# Nanobody substitutions against a HEAT repeat protein from Microseira wollei

The target was a HEAT domain repeat-containing protein from Microseira wollei, possibly a single domain of it.

Target sequence: MGKIGDASAVESLLSSLKDENTDVRRNATYALGKIGNTAAAEALLYALNDPNYNIRITVVAALGEIGNTAAVQALFYALRDESIEVRKSVAYALGKIDNAAAVEVLS

Starting nanobody, numbered sequentially like the target: QVQLQESGGGLVQAGGSLRLSCAASGSTGSIFLAGWYRQAPGKQRELVAVIFRNITRYADSVKGRFTISRDNAKNTVYLQMDSLRPEDTAVYYCNAFFRGSPDDEYWGQGTQVTVSS

Predicted complex (target, then binder):
């Protein structure tokens, strides 16, 4: 699912992250989480500035699914968020990375 | 009833150093995610440094001058602040999440750092 055409899929989904419709942005976030590569994590970093805190929580969850070095750095950025709900979701995502089978967060 | 206690703040001349400590008490688990925030009068609270495992991140304004670290055996987080500037003047808060209560965010009461010119 996140292999052939990943660069094209990420570029298209990045456009969807800018859609005025919240459901489109949420679905794009889910799809990027499933692609799970560094490009997807970098695209999701953009969406951490979404004005809707529920979208930002969804982005944090997707970054937690990715769990690579880029995702961890994006999660650290999200700790700037003024919403306690976003910061708690960051801690939850990092906790999942910390507990899961070996994920290379060190490089 | 977990508590975070900051110490090490105070008055220091520009160019000086301070080391802040944040000791956890009452915890049944270890710190897994911790950071330092600061808030100057009339400004929003800003994230200064964060540590998760051995991975750290710093605000651009403090890179190369501040170092976050932790001692897992003492359940304590530190912020070494070198080459201090008047703009570093703020109340500094430690923040942590614990493995025993991973959904709960904990804050210290804050310690004042004042850097005089």
């Amino acid at each position: 699912m996140g292999k052939i055409g990943d660069a094209s899929a990420v570029e298209s989904l990045l456009s969807s992250l800018k859609d005025e419709n919240t459901d489109v942005r949420r679905n794009a976030t889910y799809a990027l989480g499933k692609i799970g590569n560094t490009a997807a994590a970098e695209a999701l970093l953009y969406a951490l500035n979404d004005p809707n805190y529920n979208i930002r929580i969804t982005v944090v969850a997707a970054l937690g699914e990715i769990g690579n070095t880029a995702a961890v750095q994006a999660l650290f950025y999200a700790l700037r968020d003024e919403s306690i709900e976003v910061r708690k979701s960051v801690a939850y995502a990092l906790g999942k990375i910390d507990n899961a089978a070996a994920v290379e967060v060190l490089s | 009833q977990v508590q975070l206690q900051e110490s090490g703040g105070g008055l220091v001349q520009a160019g000086g150093s301070l080391r802040l400590s944040c000791a956890a008490s009452g915890s049944t688990g270890s710190i897994f995610l911790a950071g330092w925030y600061r808030q100057a009068p009339g400004k929003q609270r800003e994230l200064v440094a964060v540590i998760f495992r051995n991975i750290t991140r710093y605000a651009d304004s403090v890179k190369g001058r501040f170092t976050i670290s932790r001692d897992n055996a003492k359940n304590t987080v530190y912020l070494q602040m070198d080459s201090l500037r008047p703009e570093d003047t703020a109340v500094y808060y430690c923040n942590a999440f614990f493995r025993g209560s991973p959904d709960d965010e904990y804050w210290g009461q804050g310690t004042q750092v004042t850097v005089s010119s």

All structures and effects on binding came from computational prediction, not from measurement.

## CDR1 and CDR2 near target L94 and D98

The first candidate combined L33N in CDR1 with R53N in CDR2. Binder L33 had rested against target L79, A91 and L94, while R53 formed a salt bridge with target D98. Predicted binding was greatly reduced, and the nanobody could not be placed reliably on the target. Putting a polar amide against hydrophobic residues while removing a charge pair was plausibly costly, though the two effects could not be separated.

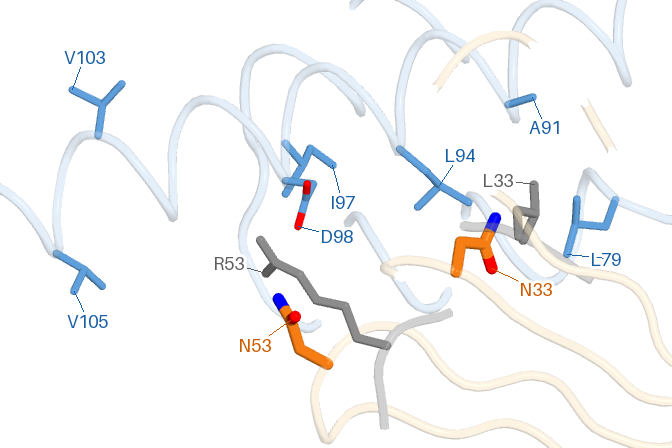
L33N and R53N near target L79, A91, L94 and D98, with old side chains gray, new ones orange and target residues blue. Dashes in these pictures mark polar contacts in a single prediction; the description keeps to bonds found in a majority of the models.

Next came F32L, at a CDR1 residue that touched target A91, L94 and G95. Predicted binding was improved, and this became the parent sequence. L32 lay against target G95 and D98, while binder F52 reached target V72 and the backbone of binder T56 hydrogen-bonded to target Q73. The smaller side chain may have let CDR2 settle closer.

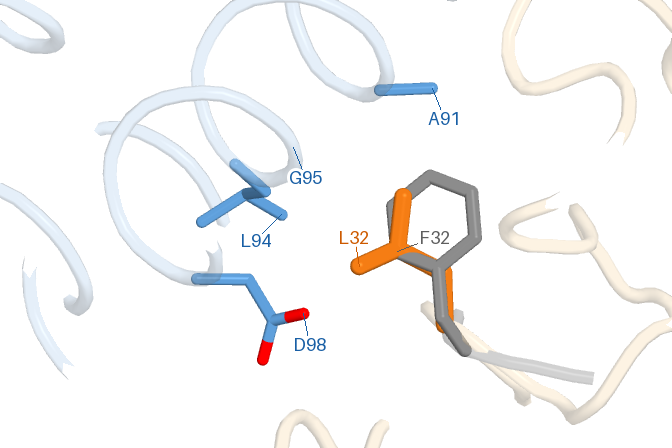
F32L with target A91, L94, G95 and D98.

## Polar contacts at target D98, Y92 and R87

R53G was paired with D103E in CDR3. Binder R53 held its salt bridge to target D98, and D103 only grazed target K88 and Y92. Predicted binding was weaker than for the parent sequence. G53 had no lasting contact, while E103 leaned on target Y92 and hydrogen-bonded to it. That gain evidently did not offset whatever the pair cost.

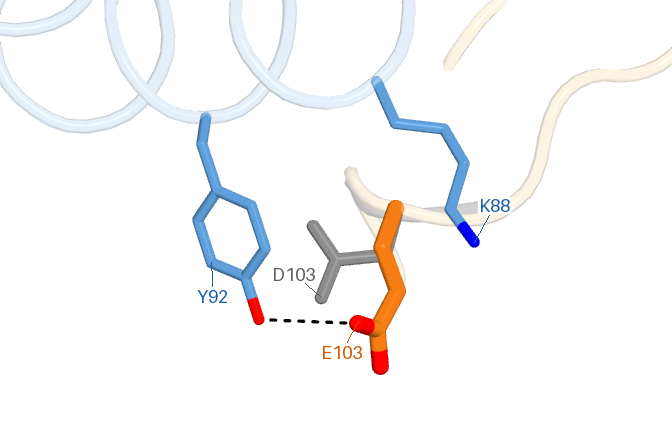
D103E with target K88 and Y92.

Another candidate carried I51M and E105Q. Binder I51, in CDR2, brushed target F76, and E105, in CDR3, formed a salt bridge with target R87. Predicted binding was essentially unchanged, and the parent sequence was kept. M51 remained marginal, Q105 had no steady partner, and binder I55 picked up target T69. The bridge to R87 seemed dispensable in this setting.

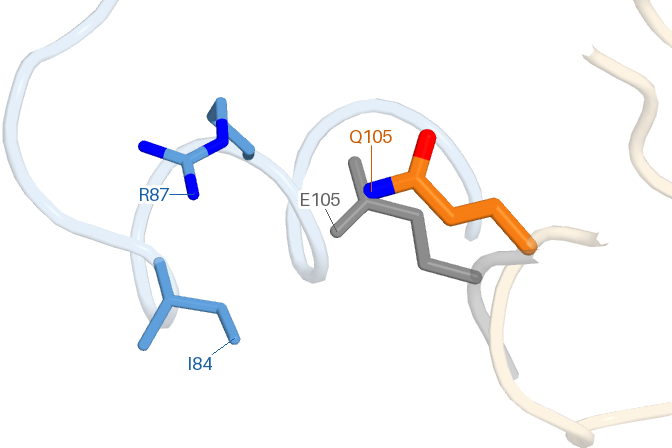
E105Q with target I84 and R87.

R53T and E105T replaced the binder residues bridging to target D98 and R87, respectively. The combination was predicted to be damaging. T53 hardly reached D98, T105 made no steady contact, and binder V50 lost target L79. Giving up both charge pairs may have cost more than giving up one, although threonine itself could have fitted poorly.

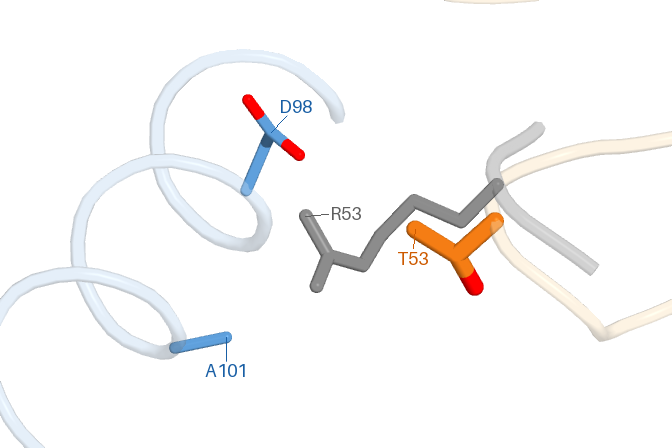
R53T with target D98 and A101.

R53G was then combined with I55L, again changing the partner of target D98, along with a CDR2 residue that lay against target V72 and F76. This pair was predicted to be tolerated, without displacing the parent sequence. G53 made no steady contact, and L55 kept both hydrophobic neighbors. The R53 bridge thus looked optional, casting some suspicion on D103E in the earlier pairing.

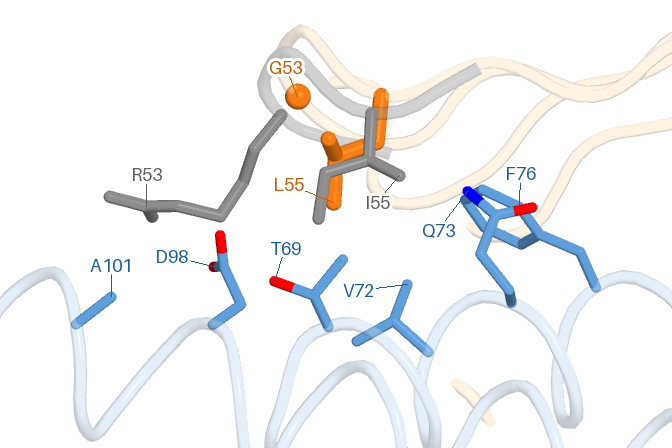
I55L and R53G with target V72, Q73, F76 and D98.

## The surface from target F76 to G95

The reversion L32F came with S101N in CDR3. Binder L32 touched target G95 and D98, whereas S101 had no steady partner. Predicted binding was reduced. F32 contacted target A91, L94, G95 and D98, and N101 stayed unengaged. The wider contact did not explain the result, but the direction agreed with the earlier preference for leucine.

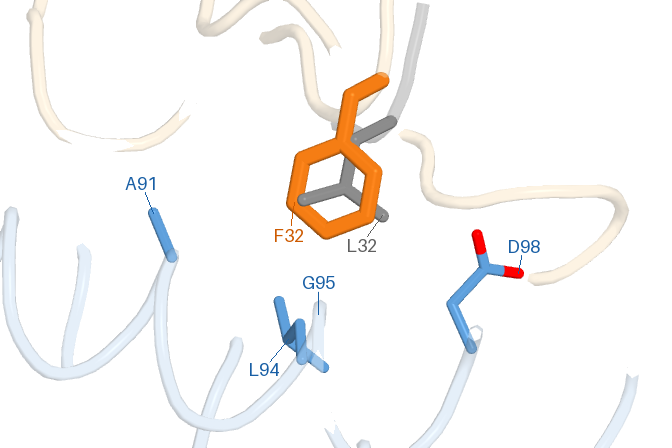
L32F with target A91, L94, G95 and D98.

I51S and F52I changed adjacent CDR2 residues. Binder I51 only skimmed target F76, but F52 spanned target V72, F76, L94, I97 and D98. Predicted binding was much weaker, and no dependable binding arrangement emerged. Isoleucine probably could not fill the ring's space, and serine may also have weakened the loop's support.

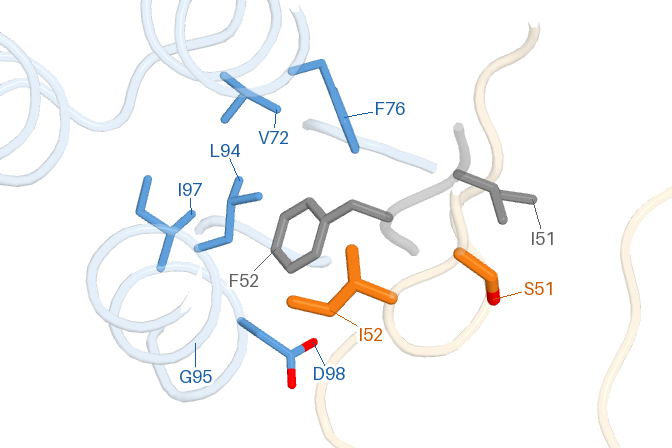
F52I and I51S with target V72, F76, L94, I97 and D98.

L33I altered the branching of a binder side chain that touched target L79 and L94. It left predicted binding about the same and was not carried forward. I33 kept both contacts and added target F76, while binder F97 reached target R87. Either aliphatic shape appeared to suit this nonpolar patch.

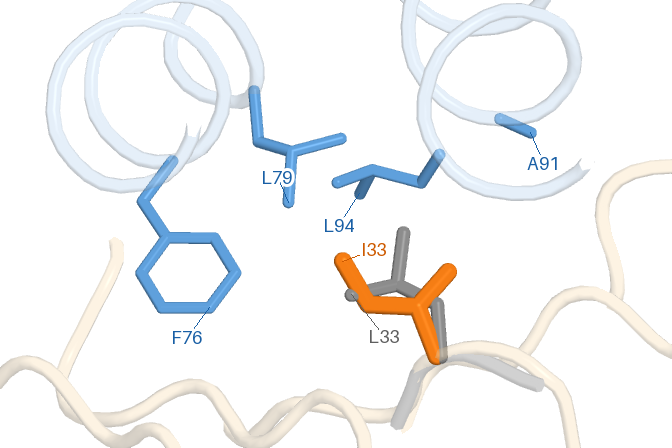
L33I with target F76, L79, A91 and L94.

In CDR3, S101D was combined with P102L. Binder S101 had no steady contact, and P102 just reached target A91. Predicted binding was stronger, so both substitutions entered the parent sequence. D101 remained unengaged, but L102 settled against target A91 and Y92. Binder L32 also gained target L94, and D103 hydrogen-bonded to target Y92. Leucine's added hydrophobic contact was a likely explanation, though neither substitution was tested alone.

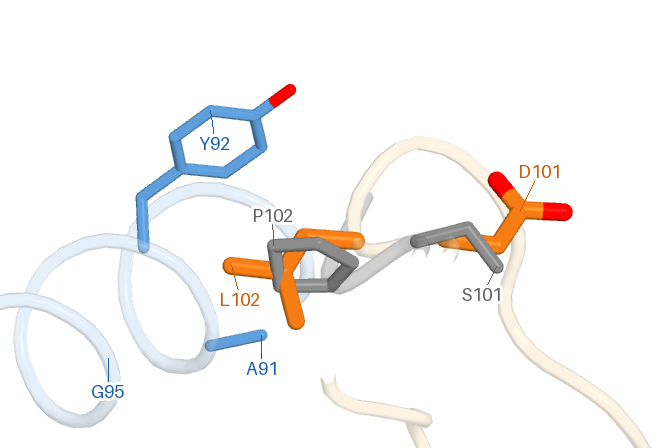
P102L and S101D with target A91, Y92 and G95.

L33G and I55A shortened two binder side chains, the first touching target L79 and L94, the second target V72 and F76. Together they were predicted to be damaging. G33 had no steady contact, A55 retained only F76, and binder F97 traded target K88 for L79. The small residues probably left hydrophobic surface poorly covered.

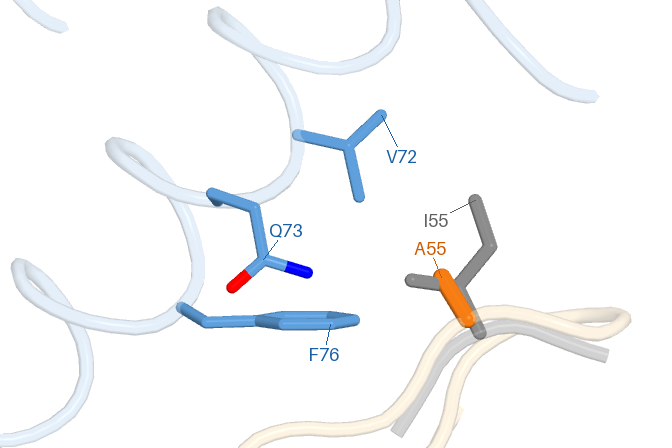
I55A with target V72, Q73 and F76.

## The CDR2 face and the edges of the interface

F52R was tried with R57S. Binder F52 sat among target V72, F76, L94, I97 and D98, while R57, also in CDR2, hydrogen-bonded to target Q73 and touched F76. Predicted binding was sharply reduced. R52 formed a salt bridge with D98 but lost V72 and I97, and S57 kept F76 without the hydrogen bond. Binder L32 and I55 also lost contacts. A new charge pair seemed a poor exchange for the ring and the bond to Q73.

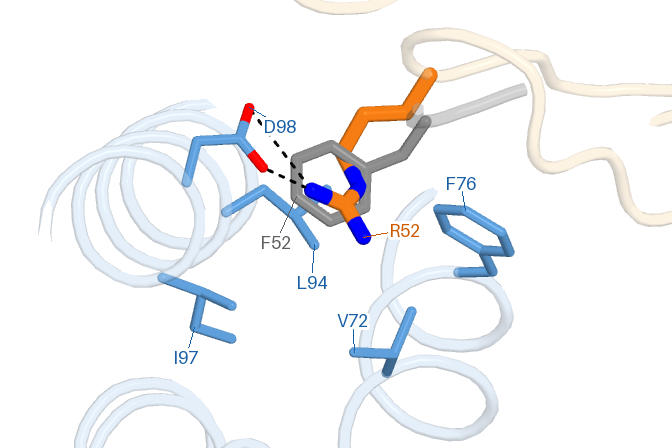
F52R with target V72, F76, L94, I97 and D98.

The next candidate joined R57N with F97W. Binder R57 engaged target Q73 and F76, and F97, in CDR3, lay against target K88 and A91. The pair was predicted to be advantageous and was adopted into the parent sequence. N57 preserved the Q73 hydrogen bond and the F76 contact, while W97 extended its reach to target R87. The larger ring may have covered more of the long arginine and lysine side chains, but asparagine could also have contributed.

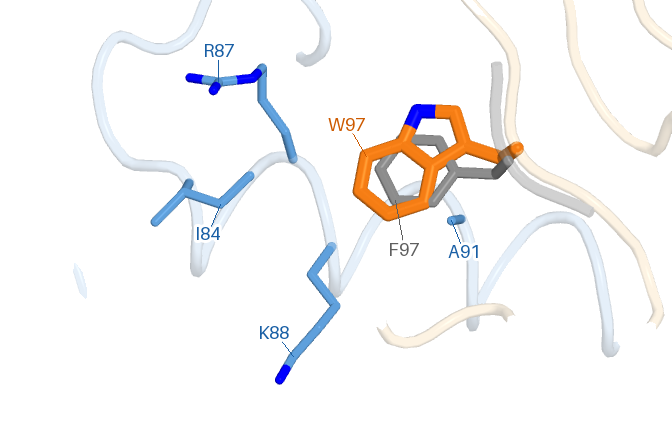
F97W with target I84, R87, K88 and A91.

L32R placed a charge where the binder's leucine touched target L94, G95 and D98. Predicted binding was far weaker. R32 kept G95 and formed a salt bridge with D98, but lost L94. In CDR3, binder L102 lost target A91, and D103 lost its hydrogen bond to target Y92. Like phenylalanine, arginine may have been too large here, and its charge probably suited L94 poorly.

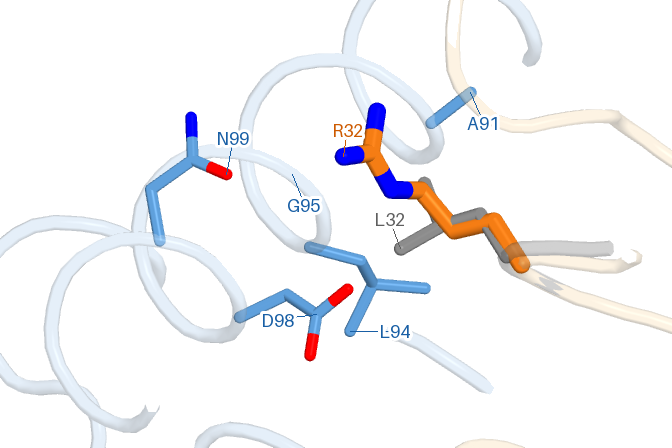
L32R with target L94, G95 and D98.

F52L was combined with E105Q. Binder F52 still stretched from target V72 and F76 to L94, I97 and D98, while E105 touched target I84 and bridged to R87. For this candidate, predicted binding was reduced. L52 retained only V72 and F76, Q105 scarcely met R87, and binder W97 and L102 lost target R87 and A91, respectively. Since E105Q had been tolerated in another pairing, the missing ring was the likelier cause.

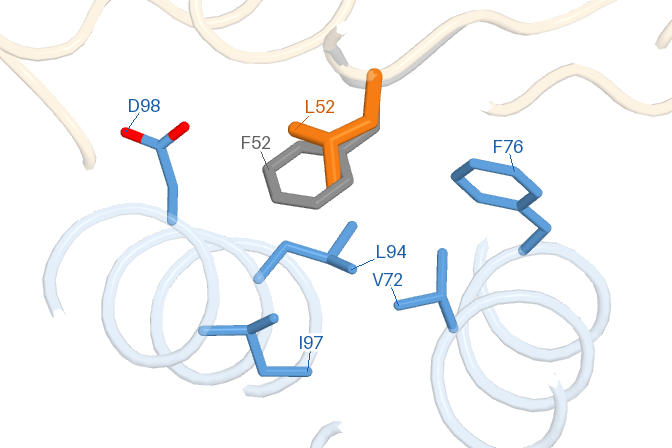
F52L with target V72, F76, L94, I97 and D98.

I55L was then tested alone, at the binder position resting on target V72 and F76. Predicted binding was effectively unchanged, so the parent sequence kept isoleucine. L55 made the same contacts, suggesting that hydrophobic bulk mattered more than branching here.

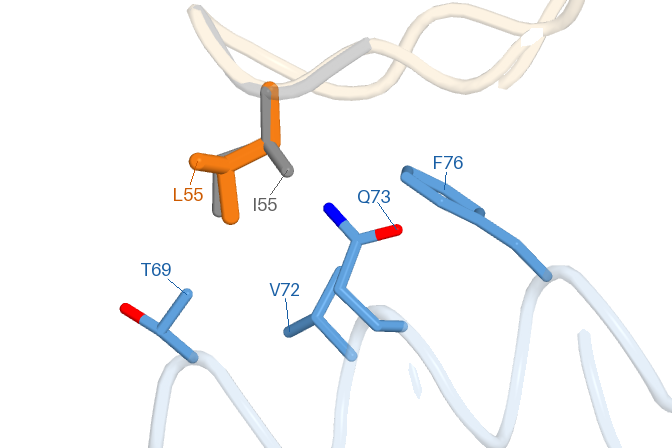
I55L with target V72, Q73 and F76.

V50Y in CDR2 accompanied W97E. Binder V50 touched target F76, and W97 covered target R87, K88 and A91. Weaker binding was predicted. Y50 added target L79, but E97 only grazed A91 and formed no salt bridge with either basic residue. Binder E105 lost target I84 and R87, and L102 lost A91. Removing the ring probably loosened CDR3, although crowding by tyrosine could not be excluded.

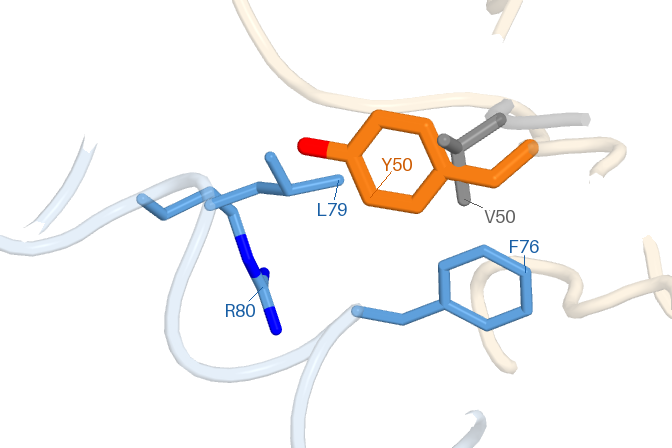
V50Y with target F76, L79 and R80.

F52V, on its own, shrank the binder residue that contacted target V72, F76, L94, I97 and D98. It was predicted to be damaging. V52 kept only F76, binder I55 lost V72, and binder T56 lost its backbone hydrogen bond to target Q73. A new bond from binder R53 to the D98 backbone did not compensate. The ring apparently both filled this site and positioned its loop.

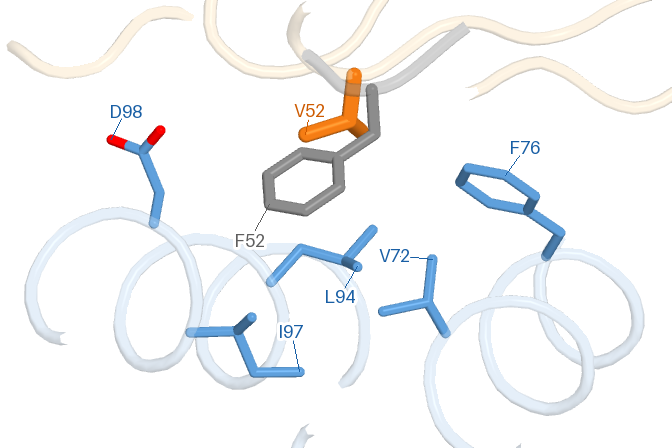
F52V with target V72, F76, L94, I97 and D98.

## The whole interface

The best design carried F32L, R57N, F97W, S101D and P102L. Its predicted binding was greatly improved over the starting nanobody, and its interface was modelled with confidence.

Final sequence: QVQLQESGGGLVQAGGSLRLSCAASGSTGSILLAGWYRQAPGKQRELVAVIFRNITNYADSVKGRFTISRDNAKNTVYLQMDSLRPEDTAVYYCNAWFRGDLDDEYWGQGTQVTVSS

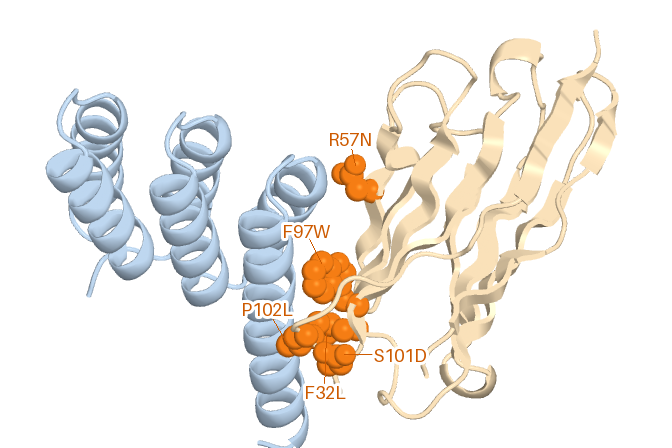
The final complex, with the target pale blue, the binder pale orange and side chains that differ from the start as orange spheres.

The predictions favored hydrophobic coverage of the target's helical face. At the binder's center, that meant phenylalanine at 52 between target F76 and L94, leucine at 32 by G95, and leucine or isoleucine at 33 (by L79) and 55 (by V72). With less certainty, since they arrived in pairs, they favored tryptophan at 97 over target R87, K88 and A91, leucine at 102 against Y92, and a hydrogen-bonding residue at 57 for Q73.

The salt bridges from binder R53 and E105 each seemed expendable, though the candidate lacking both fared worse, and the one from binder R99 to target D98 went untested. The predictions argued against shrinking position 52, putting tiny or polar residues at 33, and trading the hydrophobic side chain at 32 or 52 for an arginine that pairs with target D98.